Editing a minibinder against a BlaI/MecI/CopY family regulator

The target is a bacterial BlaI/MecI/CopY family transcriptional regulator.

Target sequence: MDKNVPELSKSEYDILRILWKQGELTVREVHDSLKGTRKWAYSTTKTMMDRMARKKYLERRPFHRIYLYKPLISKPQGIMKWVEFFADRVLEMDISSTVALFGKTDSLNSEEIEELIRLLETSGNNKDK

Starting binder sequence: SKIKELIALIIYLAKRLPKYAKQTPEELPELKEAKKEVKKEGKETGDKEEYEEKMMDVEMQLDNVEYFGPKASNLVILMIIALIKELIEEIKN

In silico complex, binder last:
Amino acid sequence: MDKNVPELSKSEYDILRILWKQGELTVREVHDSLKGTRKWAYSTTKTMMDRMARKKYLERRPFHRIYLYKPLISKPQGIMKWVEFFADRVLEMDISSTVALFGKTDSLNSEEIEELIRLLETSGNNKDK
Amino acid sequence: SKIKELIALIIYLAKRLPKYAKQTPEELPELKEAKKEVKKEGKETGDKEEYEEKMMDVEMQLDNVEYFGPKASNLVILMIIALIKELIEEIKN
């Protein structure tokens, strides 16, 4: 069986959501934004963000004596990776039907649905799937 | 026809609800074993920082396990409800 967990963990997704909303941030800024919903040590957040940079989910660039991080995965791309996992591993359905199902519920907003449809059309054109 | 497609999809999902509710990923035993090994290694070395980092790795992968089972079945139920509502609207038209 060649099924995998999603490329994005829930924790990675939470960090990306902060960066998608606020743009390029330091580890401290992300950590402070997470304190309302998670009780992580600063070192935990730093380790996760550095690992995400190694995975090419984030771009880490030096700025003086600190690092700034920005997302390399767009919001629609991140949601697409989760939807691909859910369609294949959980529902055992094709991705297009699954996106249509999410469009019929309140699980995703209309903007997210539109972006997913665009990504599916681009992937089909590029024969990415 | 759209009505036939809706009915087929509702039936497909409804028949699979028991599977979705009980489904677990095949990698879960490996993750549980990895968690035990991280705990054992932490006791042997006493390195709290390394233990916390490695435990975070395992917990991150365990995050994704929650997409299976009750959470998945609840989402599918919502999808079925939405499909039934759409079917009713199609029958009215």

Every structure and binding effect described here is a computed prediction rather than a measurement.

Step 1. What do D63E and A72S do in the binder's second helix? D63 lies against target K10 and hydrogen-bonds to target S11, while A72 rests on target F86.

Prediction: A large loss, with no reliable placement of the binder. Both edits are chemically modest, and the contacts do not explain the result. The starting design stays.

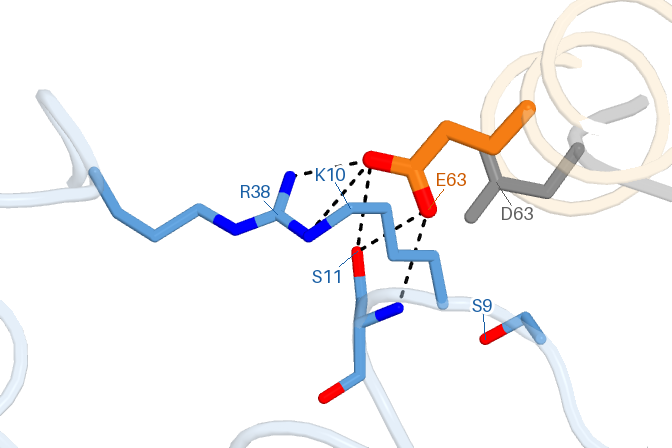
D63E, with the old side chain in gray, the new one in orange, and target S9, K10, S11 and R38 in blue. Each close-up shows one of several predicted models, with close polar atoms joined by dashes; the text goes by what most predictions agree on, which may be fewer bonds.

Step 2. How do Y20F, M56F, M60E and A72S fare together? Y20, in the first helix, touches target V90 and hydrogen-bonds to the backbone of target L91. In the second helix, both methionines meet target M48, and A72 meets target F86.

Prediction: The variant comes out far behind and is dropped, its binding mode unresolved. A charge beside target M48 or the missing tyrosine hydroxyl could be costly, but neither is tested alone.

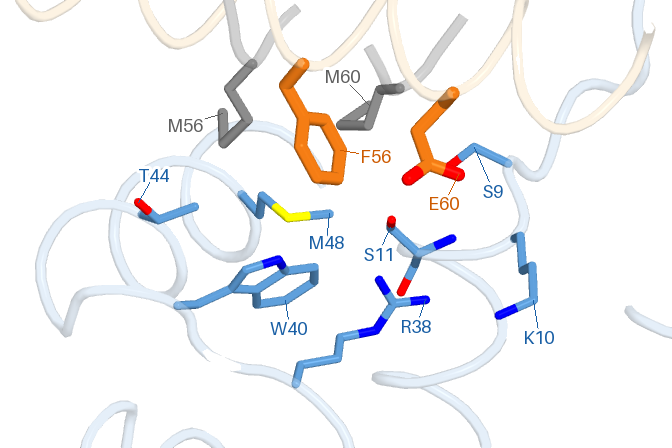
M56F and M60E, overlaid on the earlier pose, near target S11, T44 and M48.

Step 3. What follows from Q23E and V76I? Q23, in the first helix, hydrogen-bonds to the backbone of target R89, and V76, in the second, grazes target L91.

Prediction: Modelled affinity increases, and both edits are kept. I76 lightly reaches target F86, V90 and L91, while E23 has no lasting contact. Binder R16 gains contact with target L91 and a hydrogen bond to the backbone of target V90, although binder K19 and Y20 let go of target E92 and L91, respectively. A fuller hydrophobic patch and a better seated arginine may outweigh those losses.

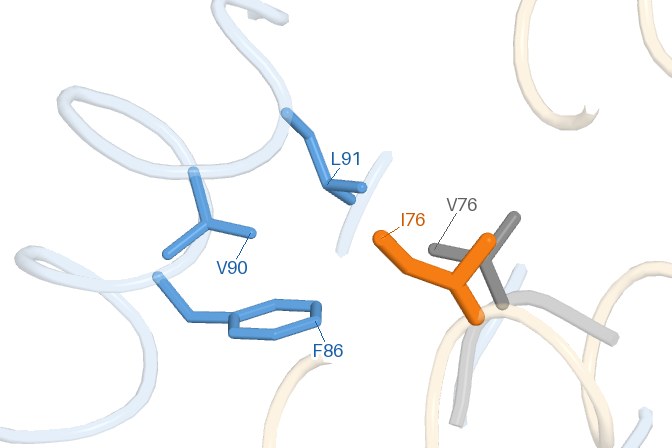
V76I beside target F86, V90 and L91.

Step 4. What about M56L with I76T? M56 sits against target T47, M48 and R51, and I76 skims target F86, V90 and L91.

Prediction: Computed binding is greatly reduced, no dependable complex emerges, and the pair is discarded. Threonine's hydroxyl may be a poor match for that nonpolar patch, though its effect is not isolated.

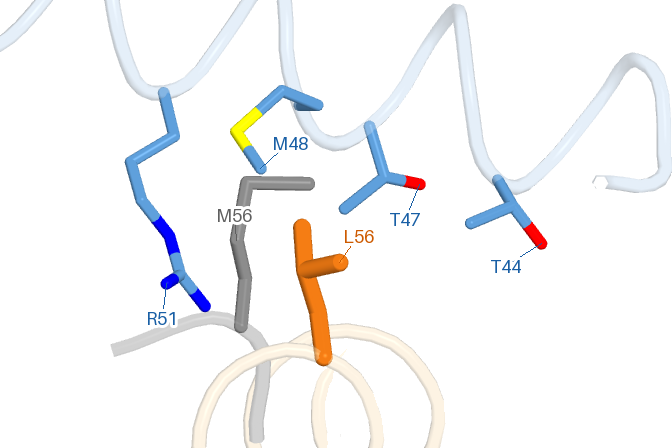
M56L with target T44, T47, M48 and R51.

Step 5. What happens with P25K and A72S? P25, in the first helix, has no regular partner on the target, and A72 now only brushes target F86 and V90.

Prediction: A gain, so both edits join the best design so far. S72 settles against target F86 and V90, while K25 stays off the interface. Binder R16 adds a hydrogen bond to the backbone of target R89, and binder F68 meets target K10. Serine's extra bulk may improve the fit, or removing proline may relax the helix.

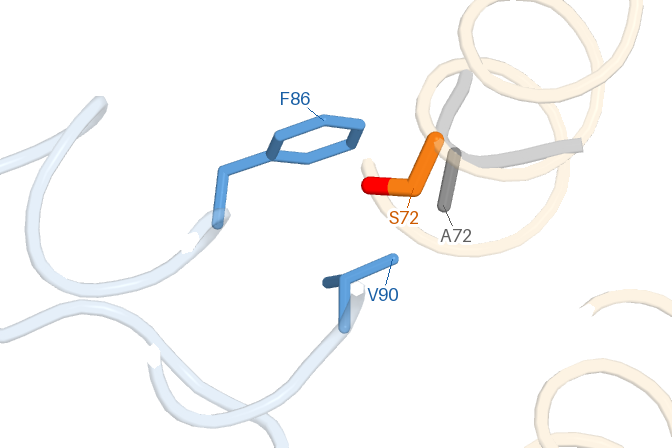
A72S next to target F86 and V90.

Step 6. How does the second helix take S72R and L75A? S72 contacts target F86 and V90, and L75 lies on target W82 and F86.

Prediction: The variant is far inferior by the score, cannot be placed with confidence, and is dropped. Arginine may crowd a tight site, while alanine would remove much of the cover over the target's aromatic rings.

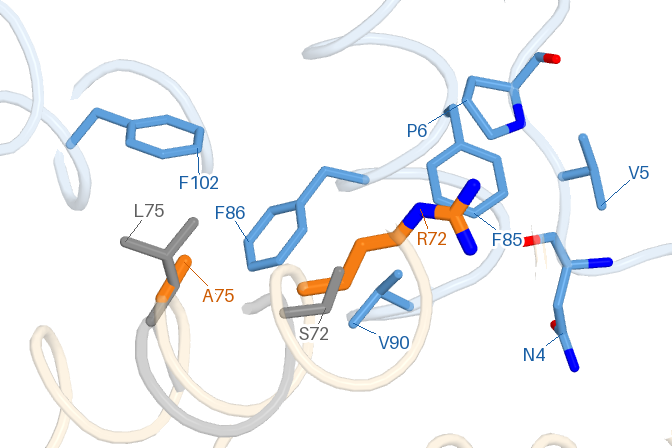
S72R and L75A, superimposed on the earlier pose, with target F85, F86, V90 and F102.

Step 7. Do L9M and E86S change anything? L9, in the first helix, touches target M93, and E86, late in the second, forms a salt bridge with target K104.

Prediction: Modelled binding is essentially unchanged, and neither edit is adopted. M9 still touches target M93. The salt bridge disappears and binder A82 leaves target K104, while binder L83 picks up target T105. The bridge seems dispensable, unless the other changes compensate.

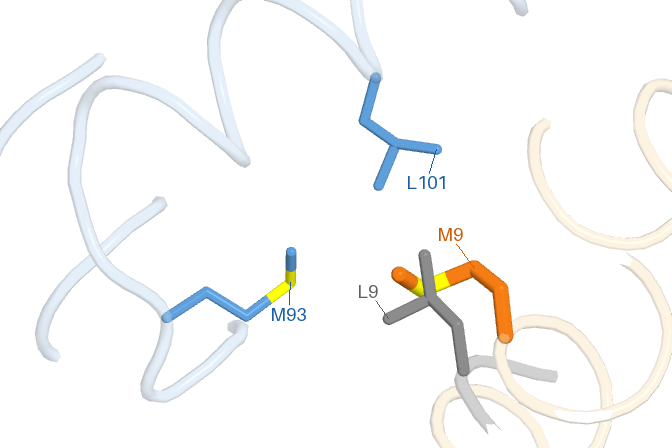
L9M near target M93 and L101.

Step 8. Where do Y20W and N64Y lead? Y20 rests on target V90. N64, in the second helix, touches target S9 and hydrogen-bonds to the backbone of target K10.

Prediction: Expected affinity decreases, so the pair is left out. W20 covers target R89 and V90, and Y64 shifts to target P6 and F85, giving up the hydrogen bond. The added aromatic surface may not repay the loss of that polar anchor.

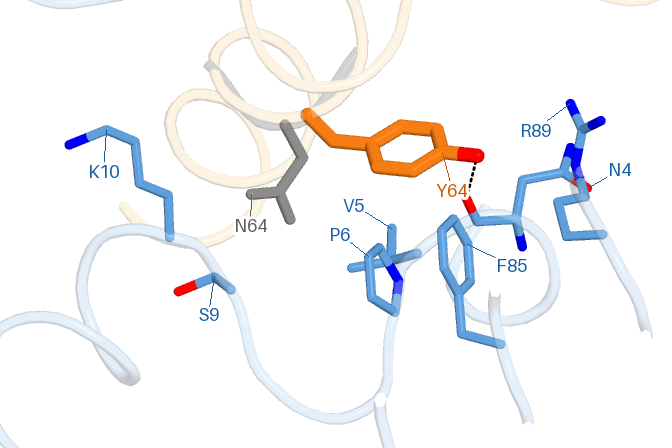
N64Y among target P6, S9, K10 and F85.

Step 9. What is the effect of E27M and L83A? E27, in the first helix, currently has no persistent target contact, while L83, in the second, leans on target L101 and K104.

Prediction: This variant comes out behind and is set aside. M27 reaches target N4, but A83 no longer holds the target. The leucine's packing is probably worth more than a new contact near the target's N-terminus.

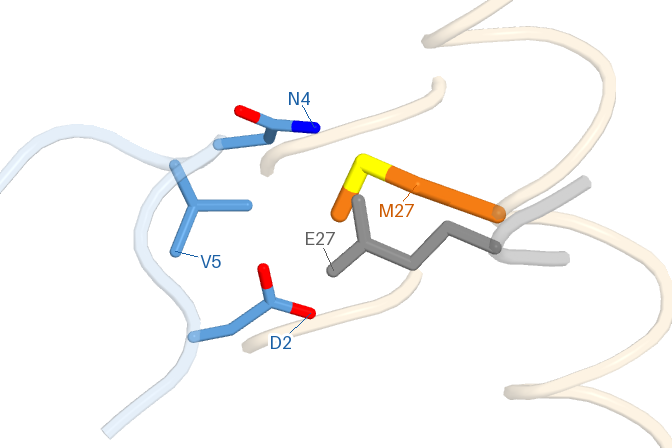
E27M beside target D2, N4 and V5.

Step 10. How do Y12L and M79L compare with the best design so far? Y12, in the first helix, touches target M93 and hydrogen-bonds to the backbone of target L91 and E92. M79, in the second, nestles among target F86, L101, F102 and T105.

Prediction: Computed binding is reduced, and the edits are not kept. Each leucine retains its predecessor's packing partners, but the hydrogen bonds vanish and binder A82 loses target K104. The missing tyrosine hydroxyl is a plausible cause, though the shape of L79 could also matter.

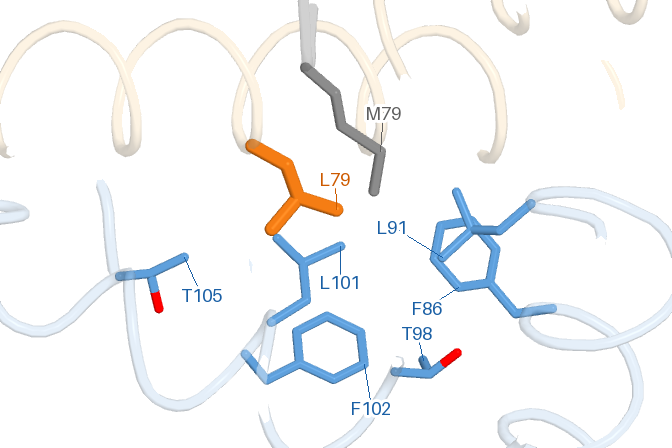
M79L among target F86, L101, F102 and T105.

Step 11. What comes of R16Q and L78R? R16, in the first helix, hydrogen-bonds to the backbone of target R89 and V90, touches target L91 and forms a salt bridge with target E92. L78, in the second, just reaches target T105.

Prediction: The loss is large, the bound arrangement is uncertain, and both edits are dropped. Glutamine lacks arginine's reach and charge, so it probably cannot sustain that network. The new charge at binder position 78 may contribute too.

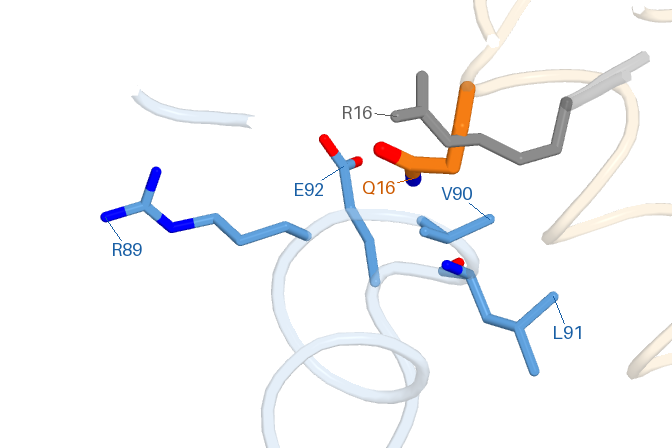
R16Q, laid over the earlier pose, with target R89, V90, L91 and E92.

Step 12. What if M56L is paired with D63E? M56 contacts target T44, T47, M48 and R51, while D63 touches target K10 and now forms a salt bridge with target R38.

Prediction: The pair is superior by the score and is carried forward. L56 touches only target M48, E63 keeps the aspartate's partners, and binder Y20 gains target N4. These contacts do not clearly explain the gain. Each edit appeared earlier in a large predicted loss, so a poor combination need not rule out its members.

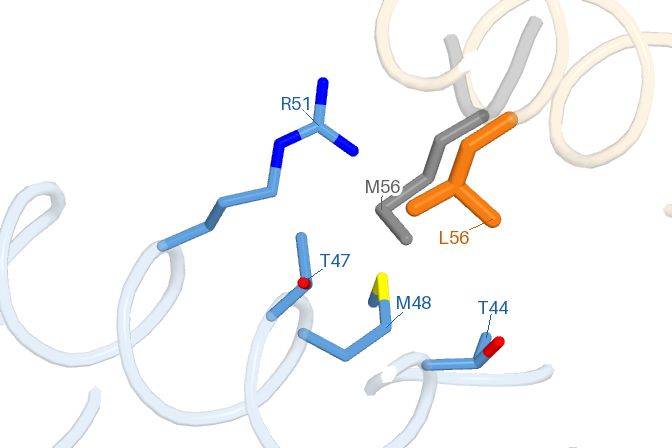
M56L facing target T44, T47, M48 and R51.

Step 13. How do D57L, I76V, L78F and L83Y play out along the second helix? D57 forms a salt bridge with target R51, I76 meets target V90 and L91, L78 grazes target T105, and L83 meets target L101 and K104.

Prediction: Modelled affinity decreases sharply, leaving no trustworthy pose, and the set is rejected. Losing the salt bridge, trimming the isoleucine and fitting in two bulky rings could each contribute.

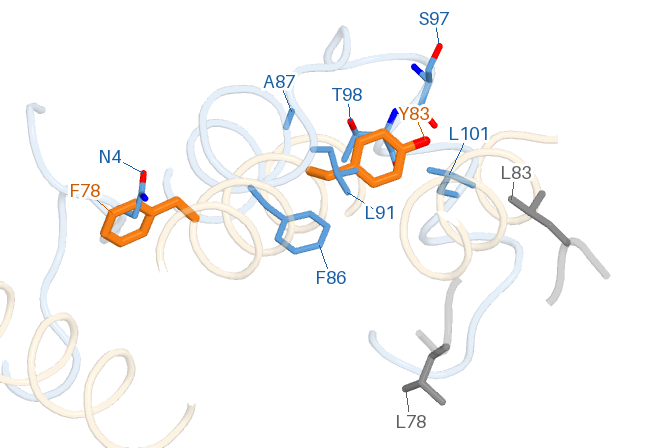
L83Y and L78F, placed on the earlier pose, near target F86, L91, T98 and L101.

Step 14. What do E27M and L31T bring to the first helix? E27 brushes target K3 and N4, and L31 has no consistent target contact.

Prediction: The variant comes out about level, and the best design so far stands. Neither new residue engages the target steadily, and binder Y20 loses target N4. These positions seem to contribute little to the interface.

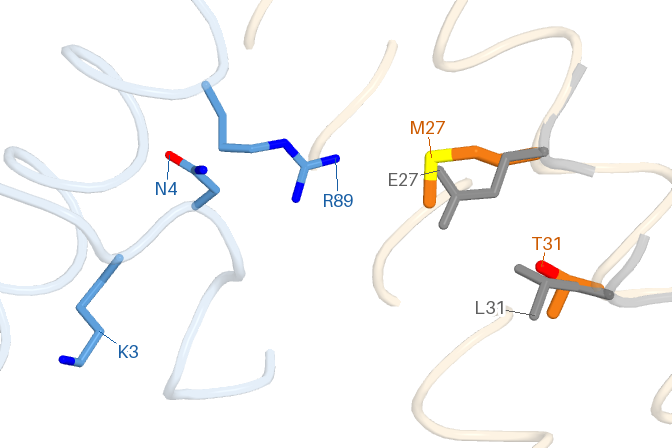
E27M and L31T with target K3, N4 and R89.

Step 15. What results from M60I, N64D, S73M and I77K in the second helix? M60 lies on target M48. N64 touches target V5 and S9 and hydrogen-bonds to the backbone of target K10. S73 and I77 lack stable target partners.

Prediction: Computed binding is improved, and all four edits are kept. I60 and D64 preserve the old contacts, M73 and K77 add none, and binder L56 gains target T44. Aspartate may suit the positive charge of target K10, and isoleucine may firm up the packing, but no single edit can be credited.

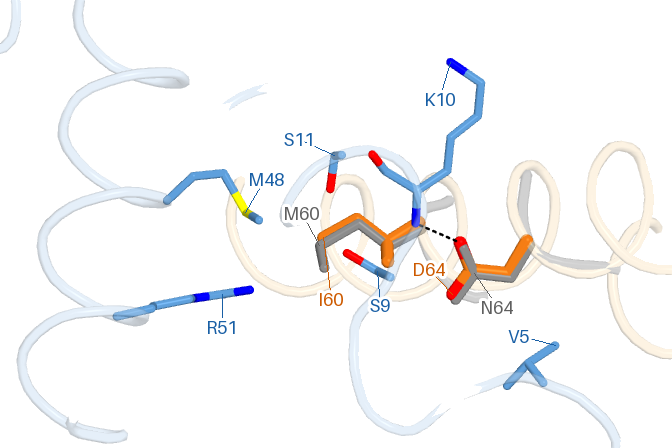
N64D and M60I near target V5, S9, K10 and M48.

Step 16. How does the design respond to D64E and F68E? D64 touches target V5 and S9 and bonds to the backbone of target K10. F68, a helical turn away, sits among target P6, K10, Y13 and W82.

Prediction: It falls far behind, with no well-defined complex, and the edits are discarded. Replacing a ring with a carboxylate among aromatic neighbours is probably costly, and the longer E64 may disturb the backbone bond.

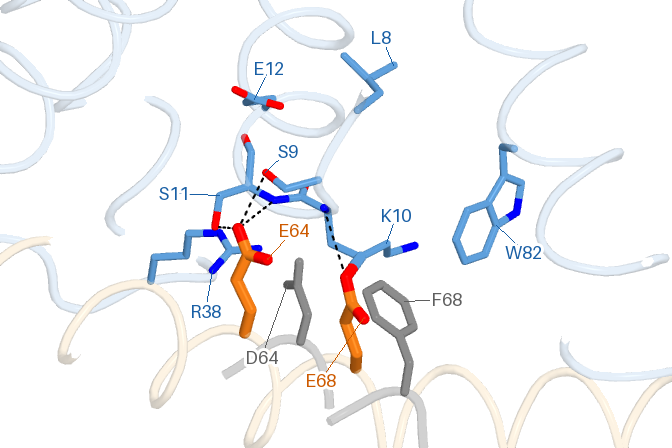
F68E and D64E with target S9, K10, R38 and W82.

Step 17. What about E53Q, S72D, L78P and A82F, all in the second helix? E53 and L78 make glancing contact with target R51 and T105, respectively. S72 rests on target F86 and V90, and A82 on target K104.

Prediction: A heavy loss rules the set out, and the binder's position becomes unclear. Proline could break the helix, and aspartate would press a charge against a hydrophobic surface, though the causes cannot be separated.

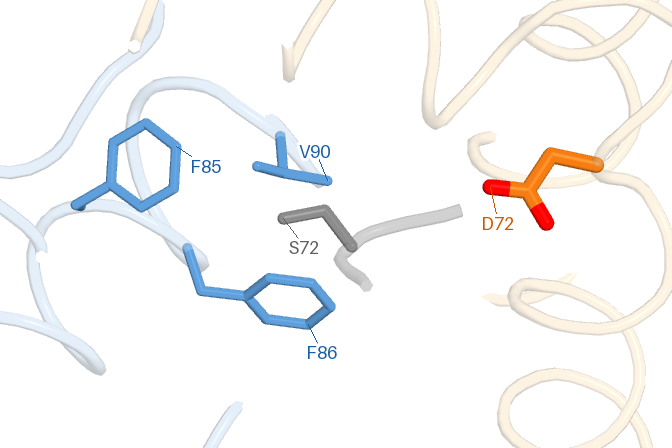
S72D, overlaid on the earlier pose, beside target F85, F86 and V90.

Step 18. What do Y20Q, L56K, E63V and D64E do together? Y20 touches target V90, L56 touches target T44 and M48, E63 forms salt bridges with target K10 and R38, and D64 bonds to the backbone of target K10.

Prediction: Expected binding is much reduced, no convincing pose is found, and the edits are not adopted. Valine cannot form the salt bridges, and lysine may be repelled by nearby target R51, but any of the four could share responsibility.

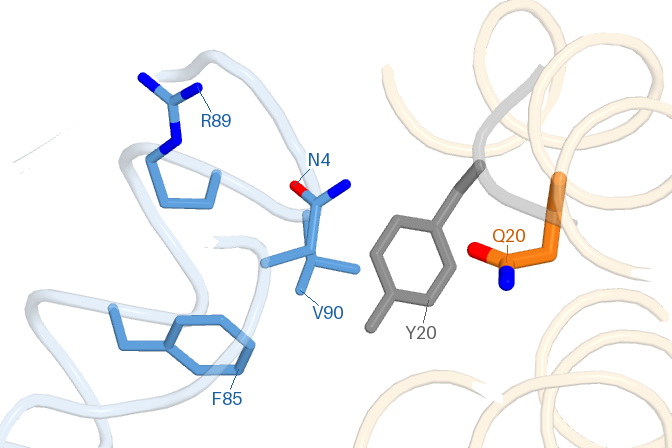
Y20Q, superimposed on the earlier pose, near target N4, F85, R89 and V90.

The best design overall comes from step 15 and is far ahead of the start in the prediction, with a confidently modelled interface. It carries Q23E, P25K, M56L, M60I, D63E, N64D, A72S, S73M, V76I and I77K.

Final sequence: SKIKELIALIIYLAKRLPKYAKETKEELPELKEAKKEVKKEGKETGDKEEYEEKMLDVEIQLEDVEYFGPKSMNLIKLMIIALIKELIEEIKN

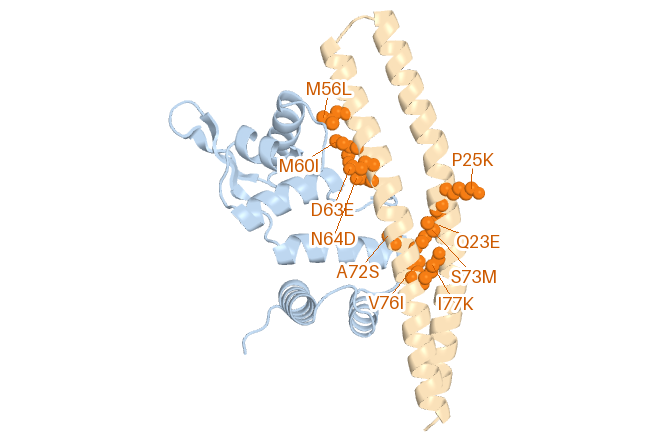
The final complex, with the target in pale blue, the binder in pale orange and the side chains that differ from the start as orange spheres.

What does this target want from a binder? Because edits always came in groups, preferences at single positions are inferences. The predictions favor a hydrophobic face on the second helix: binder F68 against target P6, Y13 and W82, and binder L75, I76, M79 and L83 across target W82, F86, V90, L91, L101 and F102. Within that face, position 72 suits a small uncharged residue such as serine. Aliphatic residues at binder positions 56 and 60 cover target M48.

Around this core, the predictions favor specific polar partners. Binder Y12 and R16 hydrogen-bond to the target backbone from R89 to E92, with the arginine also pairing with target E92. Acidic binder residues D57 and E63 pair with target R51 and with target K10 and R38, respectively, while a short polar residue at binder position 64 holds the backbone of target K10.

The predictions disfavor combinations that put charge at binder positions 68 or 72, shrink L75 or L83, make position 76 polar, remove the hydrogen bonds of positions 12, 16 or 64, or insert proline into the second helix. Binder positions 9, 27, 31 and 86 appear more tolerant.